# Reading mutations in a minibinder against a four-helix bundle protein

The starting design is a 92-residue minibinder with three helices, set against a four-helix bundle protein.

Target sequence: MNLGEKVWQVVNKWNYFSKDTVGKQLVRAADSISANLSEGFGRFHFKENKQFCYYSRGSLYETKTWLQKAHNRGLITNKDYSALQNNIETIAIKLNKYINTIGKK

Starting binder: RDHDDDDDEEGEARAVKLLAAAMDELAAKLKKAGVDPKAAAARLDVLSRAVEHLVREHDDDDDPERAFRRVERIAEQFEDEFEDLIELMRDL

Structure prediction before any mutation:
């Protein structure tokens, strides 16, 4: 299961207050990672594509922060938190690799 | 054997056929990975234009196999970019 779906499934179980506060921010940030990549990939110029990849990387770090807040507030288990943070680390590595391959000749 | 203009055009025709096959395969992979079809088409247009530019810069005196290898290298570079995106999108 990918990061966006894992985040959705976790947040979907929370009470209304947590969904409407932390959940809103977390889901938006996590979904923005792929949304920014798709937007950049559709750009004709490599420089524009890279800029959207940088936006995606920003959303990745925002997701990491909201996950830590959710964990500190008791909204996710230690097991789920560790798994999601490992997924984020893997994504960060792959995103940086993708950024470096864009436009290389 | 005499391979003047026919060889150059044959190399370009093979390069176009290679490009078309690579574009079809890459489009299918991108769709399976959840990439928007219009974004995929736009990126593949960049590949097509890069190949056109490369072929025009090196069409003089080049044999058809050298032209084919140049197109192959460009297609492979775009495939690497696409594979990196595809692996990334699978995790997202």
């Amino acid at each position: 299961m990918n990061l966006g779906e894992k985040v959705w499934q976790v947040v979907n179980k929370w009470n209304y207050f947590s969904k409407d506060t932390v959940g809103k921010q977390l889901v938006r940030a996590a979904d923005s990672i792929s949304a920014n990549l798709s937007e950049g990939f559709g750009r004709f110029h490599f420089k524009e594509n890279k800029q959207f990849c940088y936006y995606s990387r920003g959303s990745l770090y925002e997701t990491k922060t909201w996950l830590q807040k959710a964990h500190n507030r008791g909204l996710i288990t230690n097991k789920d938190y560790s798994a999601l943070q490992n997924n984020i680390e893997t994504i960060a590595i792959k995103l940086n690799k993708y950024i470096n391959t864009i436009g290389k000749k | 054997r005499d391979h003047d203009d026919d060889d150059d055009e044959e190399g370009e025709a093979r390069a176009v056929k290679l490009l078309a096959a690579a574009m079809d395969e890459l489009a299918a992979k991108l769709k399976k990975a959840g990439v928007d079809p219009k974004a995929a088409a736009a990126r593949l247009d960049v590949l097509s234009r890069a190949v056109e530019h490369l072929v025009r810069e090196h069409d003089d005196d080049d044999d058809p196999e050298r032209a084919f290898r140049r197109v192959e290298r460009i297609a492979e570079q775009f495939e690497d970019e696409f594979e990196d995106l595809i692996e990334l999108m699978r995790d997202l």

Binder helix 3 lies along target L37, K94, L95, K97 and Y98, and the binder's last residues meet target L3, G4, I33 and I91. Binder helix 2 faces target F44 and F46, while side chains from all three helices gather around target F41.

All structures and binding effects here are computed, and none has been tested by experiment. Each candidate mutates the best binder so far, called the parent, and is compared with it.

## R43->K/D45->G

What does R43->K/D45->G do in helix 2?

Result: The candidate is predicted to bind about as well as the parent, which stays. Binder K43 still touches target F41 but gives up arginine's packing on F46 and hydrogen bond to the target backbone. Binder D45 only grazed target F44, and glycine makes no lasting contact. The contacts do not explain why these losses are tolerated.

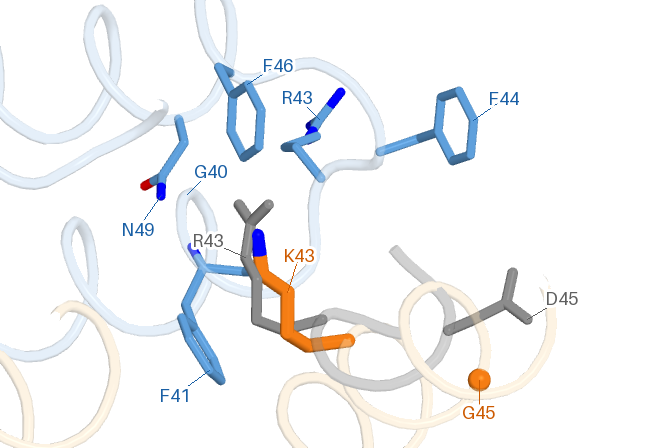
R43->K/D45->G near target F41, F44 and F46, with old side chains gray, new ones orange and target residues blue. These views use one predicted model apiece and draw its polar contacts as dashes; a bond that most other predictions lack is treated as absent in the text.

## Q77->N

How does Q77->N, a shorter amide in helix 3, fare?

Result: It is predicted to bind better and becomes the parent. Glutamine only brushed target K104 and K105, whereas asparagine hydrogen-bonds to their backbone. The shorter side chain probably places its amide better against the target's tail. Binder R43 also gains a bond to the backbone of target F44.

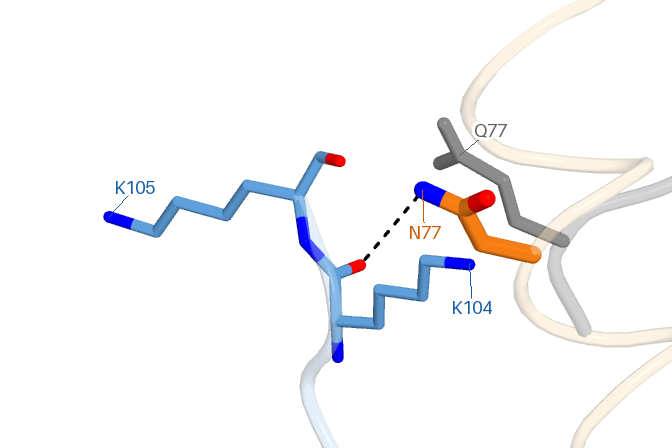
Q77->N beside target K104 and K105.

## D4->Y

Does D4->Y in helix 1 matter?

Result: The mutation is computed to be roughly neutral and is not kept. Neither residue has a stable contact with the target, which likely explains the indifference.

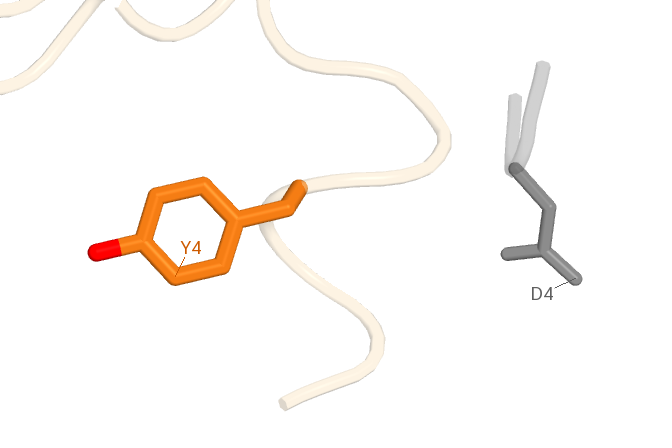
D4->Y, with the old binder laid onto the new pose and no target residue close enough to draw.

## R43->N

What follows from R43->N in helix 2?

Result: The candidate is predicted to bind far worse. Binder R43 reached target F41, F46 and the backbone of R43 and F44, while asparagine packs and hydrogen-bonds only at F41. Lysine also lost contacts but was tolerated alongside D45->G, so length or positive charge may be what matters.

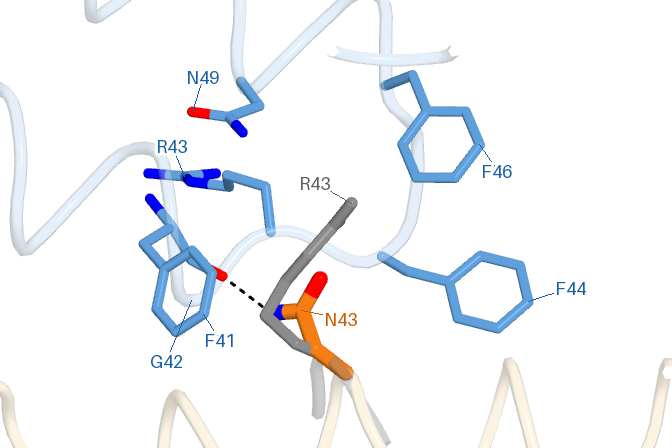
R43->N near target F41, R43, F44 and F46.

## L88->Y

What happens with L88->Y in helix 3?

Result: This mutation is computed to be strongly unfavorable, and no reliable complex emerges. Binder L88 nestles among target L37, I91, K94, L95 and Y98. A rigid ring with a hydroxyl is probably too large for that mostly nonpolar pocket.

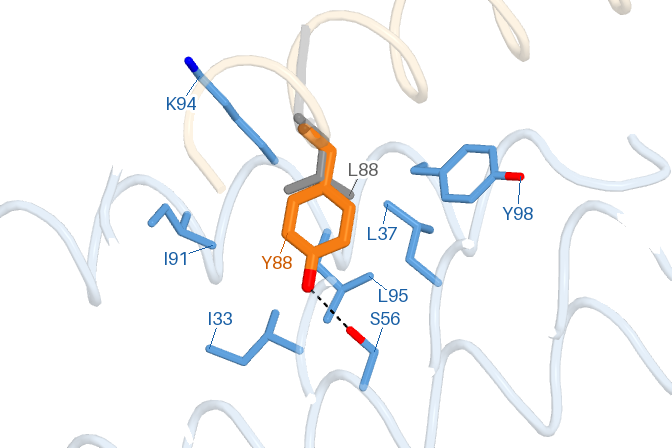
L88->Y among target L37, I91, K94, L95 and Y98.

## E81->A/D84->E

How does E81->A/D84->E affect helix 3?

Result: The pair is predicted to bind worse. Binder A81 keeps target Y98 but no longer reaches I102. Binder E84 retains the hydrogen bond to target T101, yet loses aspartate's salt bridge with K97 and packing on Y98. Binder R43 and F78 also leave target F46. Either mutation could be responsible.

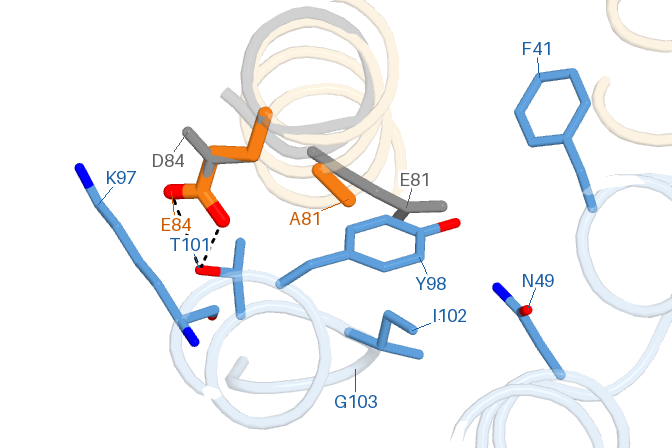
E81->A/D84->E near target K97, Y98, T101 and I102.

## L85->Y/L88->W

What comes of L85->Y/L88->W, two aromatics in helix 3?

Result: The candidate is predicted to bind far worse, with no dependable placement on the target. In the parent, binder L85 rests on target F41 and Y98, next to the pocket holding binder L88. The earlier tyrosine at 88 makes tryptophan a plausible cause, but the pair cannot show what Y85 does alone.

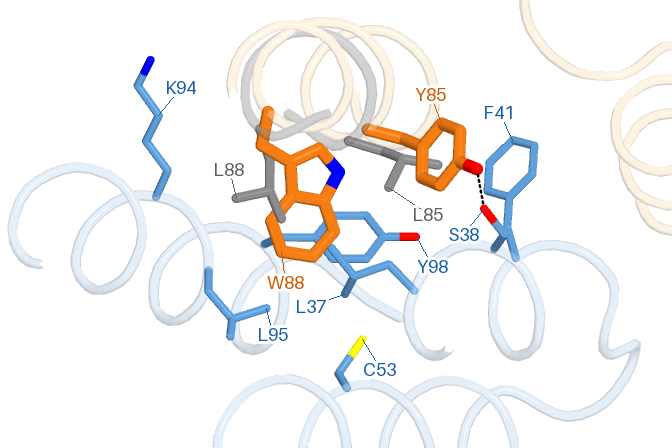
L85->Y/L88->W near target L37, F41, L95 and Y98.

## E81->P/L88->P

How does helix 3 respond to E81->P/L88->P?

Result: The change is computed to be highly unfavorable, leaving the binding mode uncertain. Both replaced residues packed on target Y98. Proline lacks the backbone NH that a helix needs for hydrogen bonding, so the pair probably distorts helix 3.

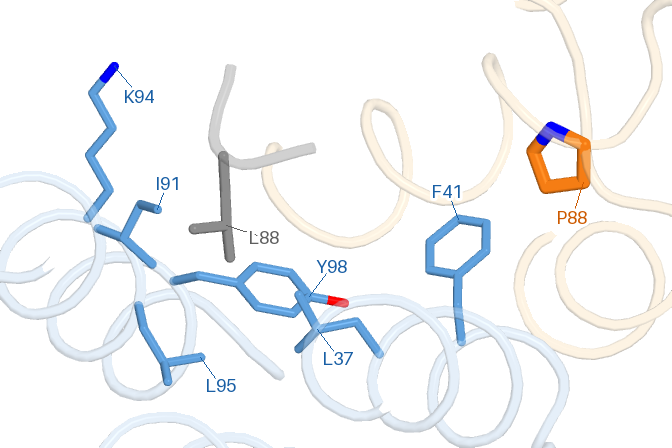
L88->P near target L37, L95 and Y98, with the candidate laid onto the parent's pose.

## L88->M

Where does L88->M leave the binder?

Result: It is predicted to bind worse. Methionine keeps target L37, K94, L95 and Y98 but misses I91, and binder D91 stops packing on target K94. Together with the aromatic substitutions, this suggests that the pocket suits leucine's compact, branched shape.

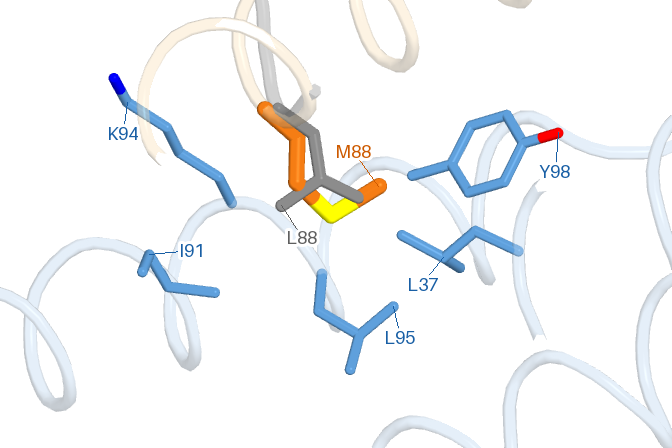
L88->M among target L37, I91, K94, L95 and Y98.

## A39->W

What is the effect of A39->W in helix 2?

Result: The mutation is computed to be unfavorable. Alanine lightly touches target F41 and G42 in the parent, and tryptophan packs on S38 and G42. Meanwhile binder R43 leaves target F46 and moves a backbone bond from F44 to F41. The ring may nudge helix 2 out of position.

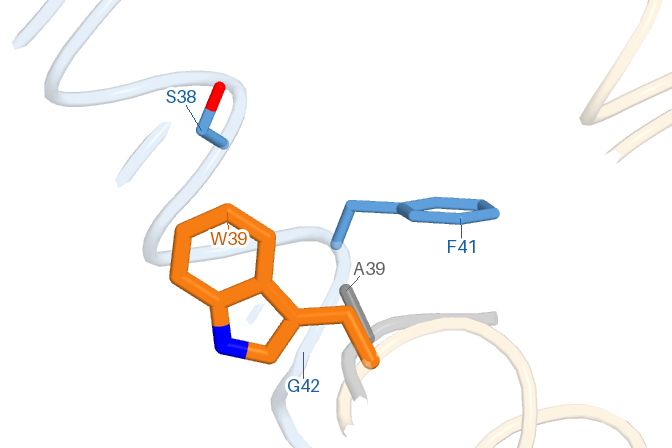
A39->W beside target S38, F41 and G42.

## E81->P

What does E81->P do by itself?

Result: This candidate is predicted to bind far worse, and its position on the target is unresolved. Glutamate packed on target Y98 and I102. This proline is damaging even without one at 88, presumably because it disrupts helix 3.

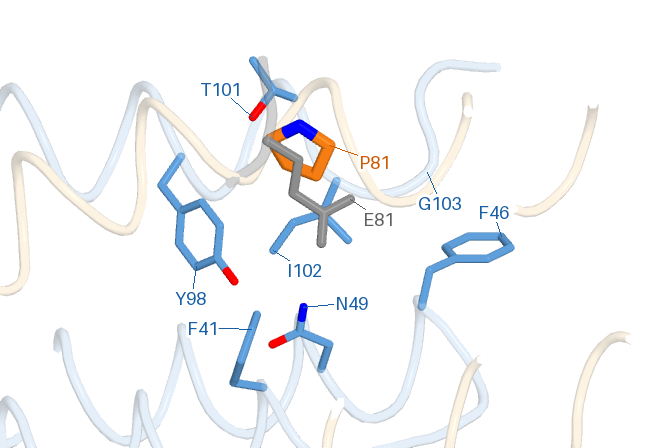
E81->P near target Y98, T101 and I102.

## E87->F

How does E87->F in helix 3 compare?

Result: Predicted binding is essentially unchanged, so the parent stays. Glutamate hardly touched target K94, while binder F87 packs on it and adds a hydrogen bond involving backbone. Binder L92 loses its backbone bond to target G4, which may offset the gain.

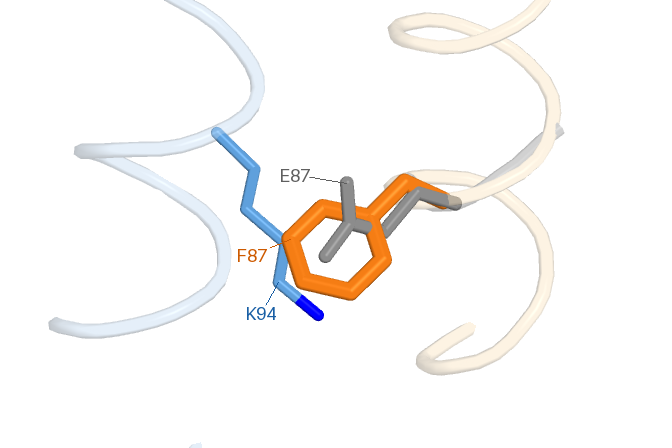
E87->F beside target K94.

## E81->L/E87->K

What does E81->L/E87->K bring to helix 3?

Result: The combination is predicted to bind worse. Binder L81 adds target F41 and T101 to the existing Y98 and I102 contacts, but binder K87 sits close to the like charge of target K97. Repulsion or the loss of acidic groups could outweigh the extra packing, though the mutations are not separated.

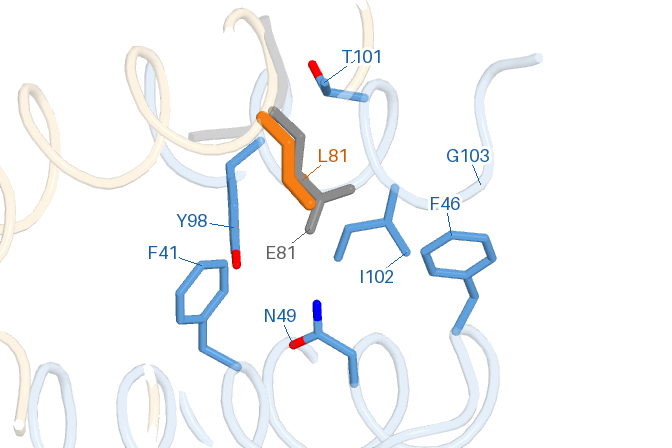
E81->L near target F41, Y98, T101 and I102.

## F82->Y

What does adding a hydroxyl through F82->Y do?

Result: It is computed to be unfavorable. Binder F82 packs on target F41, whereas tyrosine has no persistent target contact. Binder R43 also loses its bonds to the target backbone. The hydroxyl probably fits poorly in this nonpolar cluster.

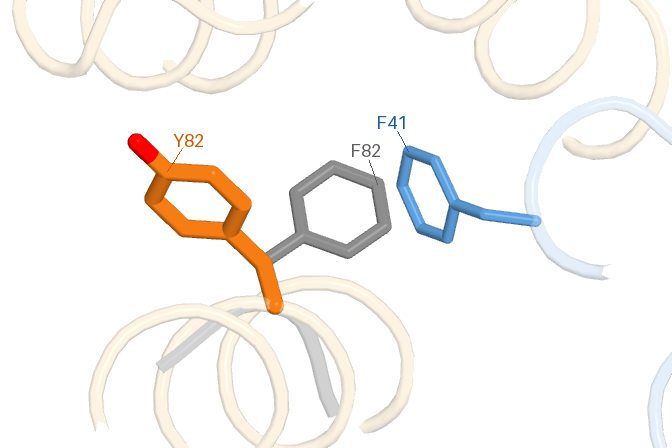
F82->Y beside target F41.

## E81->Q

What happens when E81->Q removes a charge?

Result: The candidate is predicted to bind worse. Glutamine keeps target I102 and trades Y98 for T101, while binder R43 loses target F44 and F46. Every substitution tried at 81 removes the acid, so charge may matter, although E81 shows no salt bridge to the target.

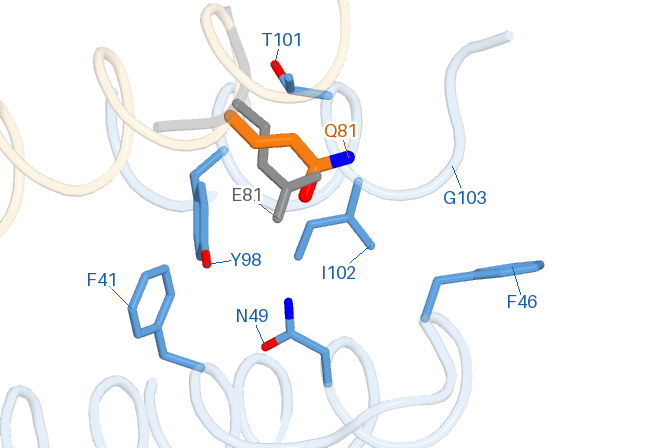
E81->Q near target Y98, T101 and I102.

## L85->Y

How does L85->Y fare alone?

Result: The mutation is computed to be favorable and joins N77 in the new parent. Tyrosine keeps leucine's contacts with target F41 and Y98 and extends to L37, probably filling the space more fully. Binder R43 shifts a backbone bond from target F44 to F41. The earlier setback with L85->Y/L88->W now points more firmly to the tryptophan.

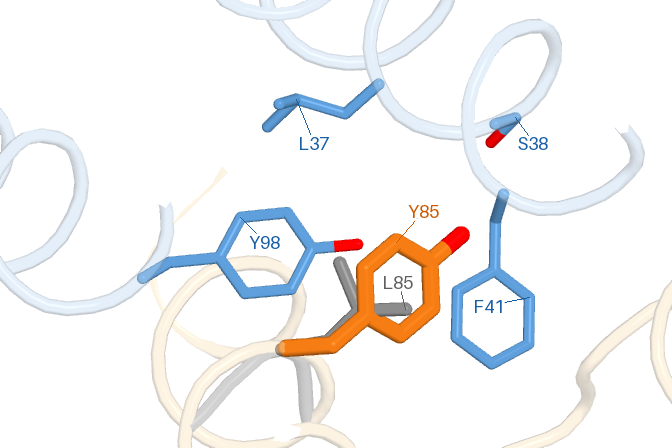
L85->Y among target L37, F41 and Y98.

## V35->L/D80->N

What follows from V35->L/D80->N, in a binder loop and helix 3?

Result: This pair is predicted to bind worse. Binder V35 packed on target F41, and leucine fails to hold that contact. Binder position 80 only skims target T101 either way. The loop mutation is the more visible suspect, but neither is tested alone.

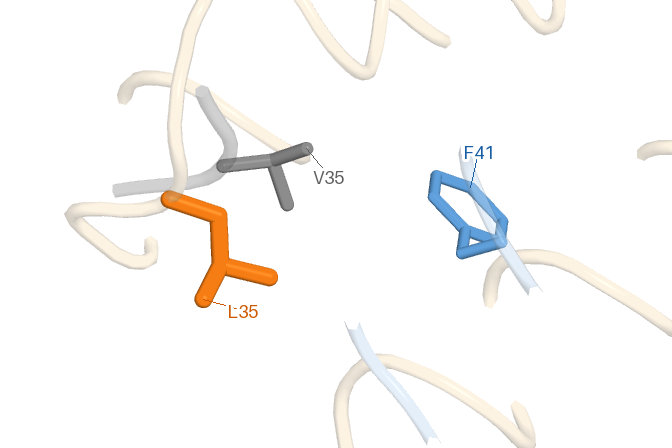
V35->L beside target F41.

## Y85->D

What is the outcome of Y85->D in helix 3?

Result: The computed effect is severely unfavorable, with no trustworthy bound arrangement. Tyrosine covered target L37, F41 and Y98. Aspartate is likely too short to do so and would put a charge against a nonpolar surface.

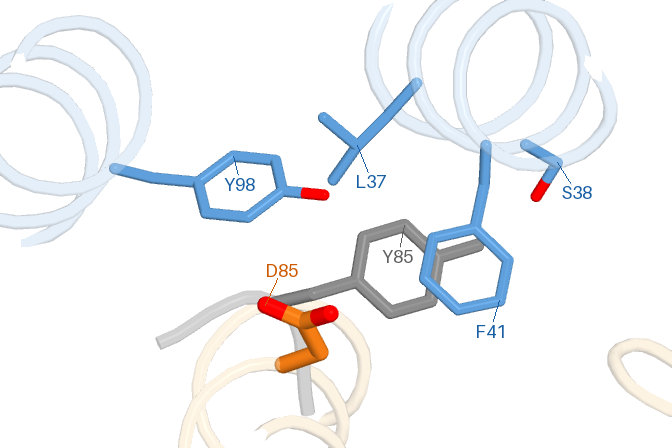
Y85->D near target L37, F41 and Y98.

## V46->Q/R49->K

What does V46->Q/R49->K do in helix 2?

Result: The candidate is predicted to bind better and becomes the parent. Binder Q46 preserves valine's packing on target F44 and F46 and adds a hydrogen bond to the F44 backbone. Binder K49 packs on F44 as arginine did. Elsewhere, binder E81 gains target T101, and binder R43 loses its bond to the backbone of target R43. The new glutamine bond is a plausible cause, though credit belongs to the pair.

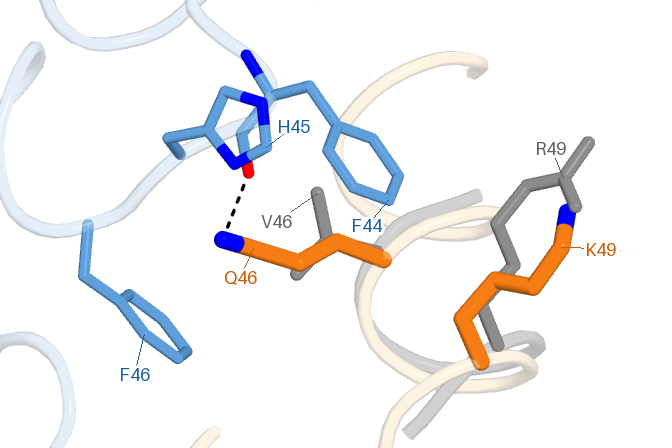
V46->Q/R49->K beside target F44, H45 and F46.

## The final design

The best design carries V46->Q/R49->K/Q77->N/L85->Y. It has a confidently modeled interface and is predicted to bind far better than the starting binder.

Final binder: RDHDDDDDEEGEARAVKLLAAAMDELAAKLKKAGVDPKAAAARLDQLSKAVEHLVREHDDDDDPERAFRRVERIAENFEDEFEDYIELMRDL

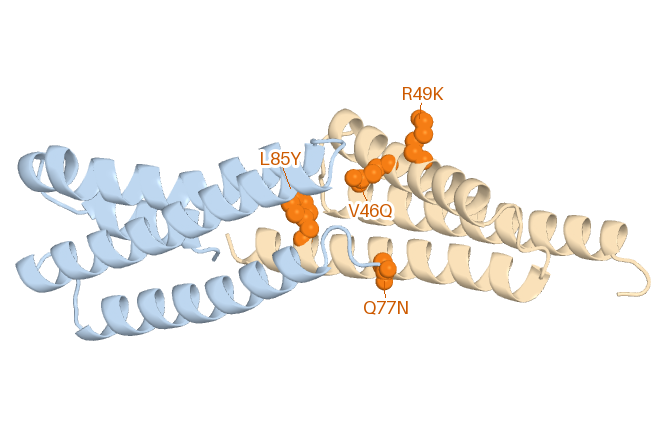
The final complex, with the target pale blue, the binder pale orange and side chains that differ from the start as orange spheres.

## What this target wants from a binder

The predictions favor a closely fitted nonpolar core on target L37, F41, L95 and Y98. On the binder, that means leucine at 88, tyrosine at 85 and phenylalanine at 82, with V35 beside target F41 and a small residue at 39.

Around that core, they favor amides that reach exposed target backbone: binder N77 at the target's tail, and binder Q46, tested together with K49, at the F44 loop. Binder position 43 appears to need a long, basic side chain. Glutamate is preferred at binder 81, and binder D84 supplies a salt bridge to target K97.

The modeled outcomes argue against aromatics at binder 88, aspartate at 85, a hydroxyl at 82, proline within helix 3 and possibly a positive charge near target K97. Extra contacts alone do not guarantee better predicted binding.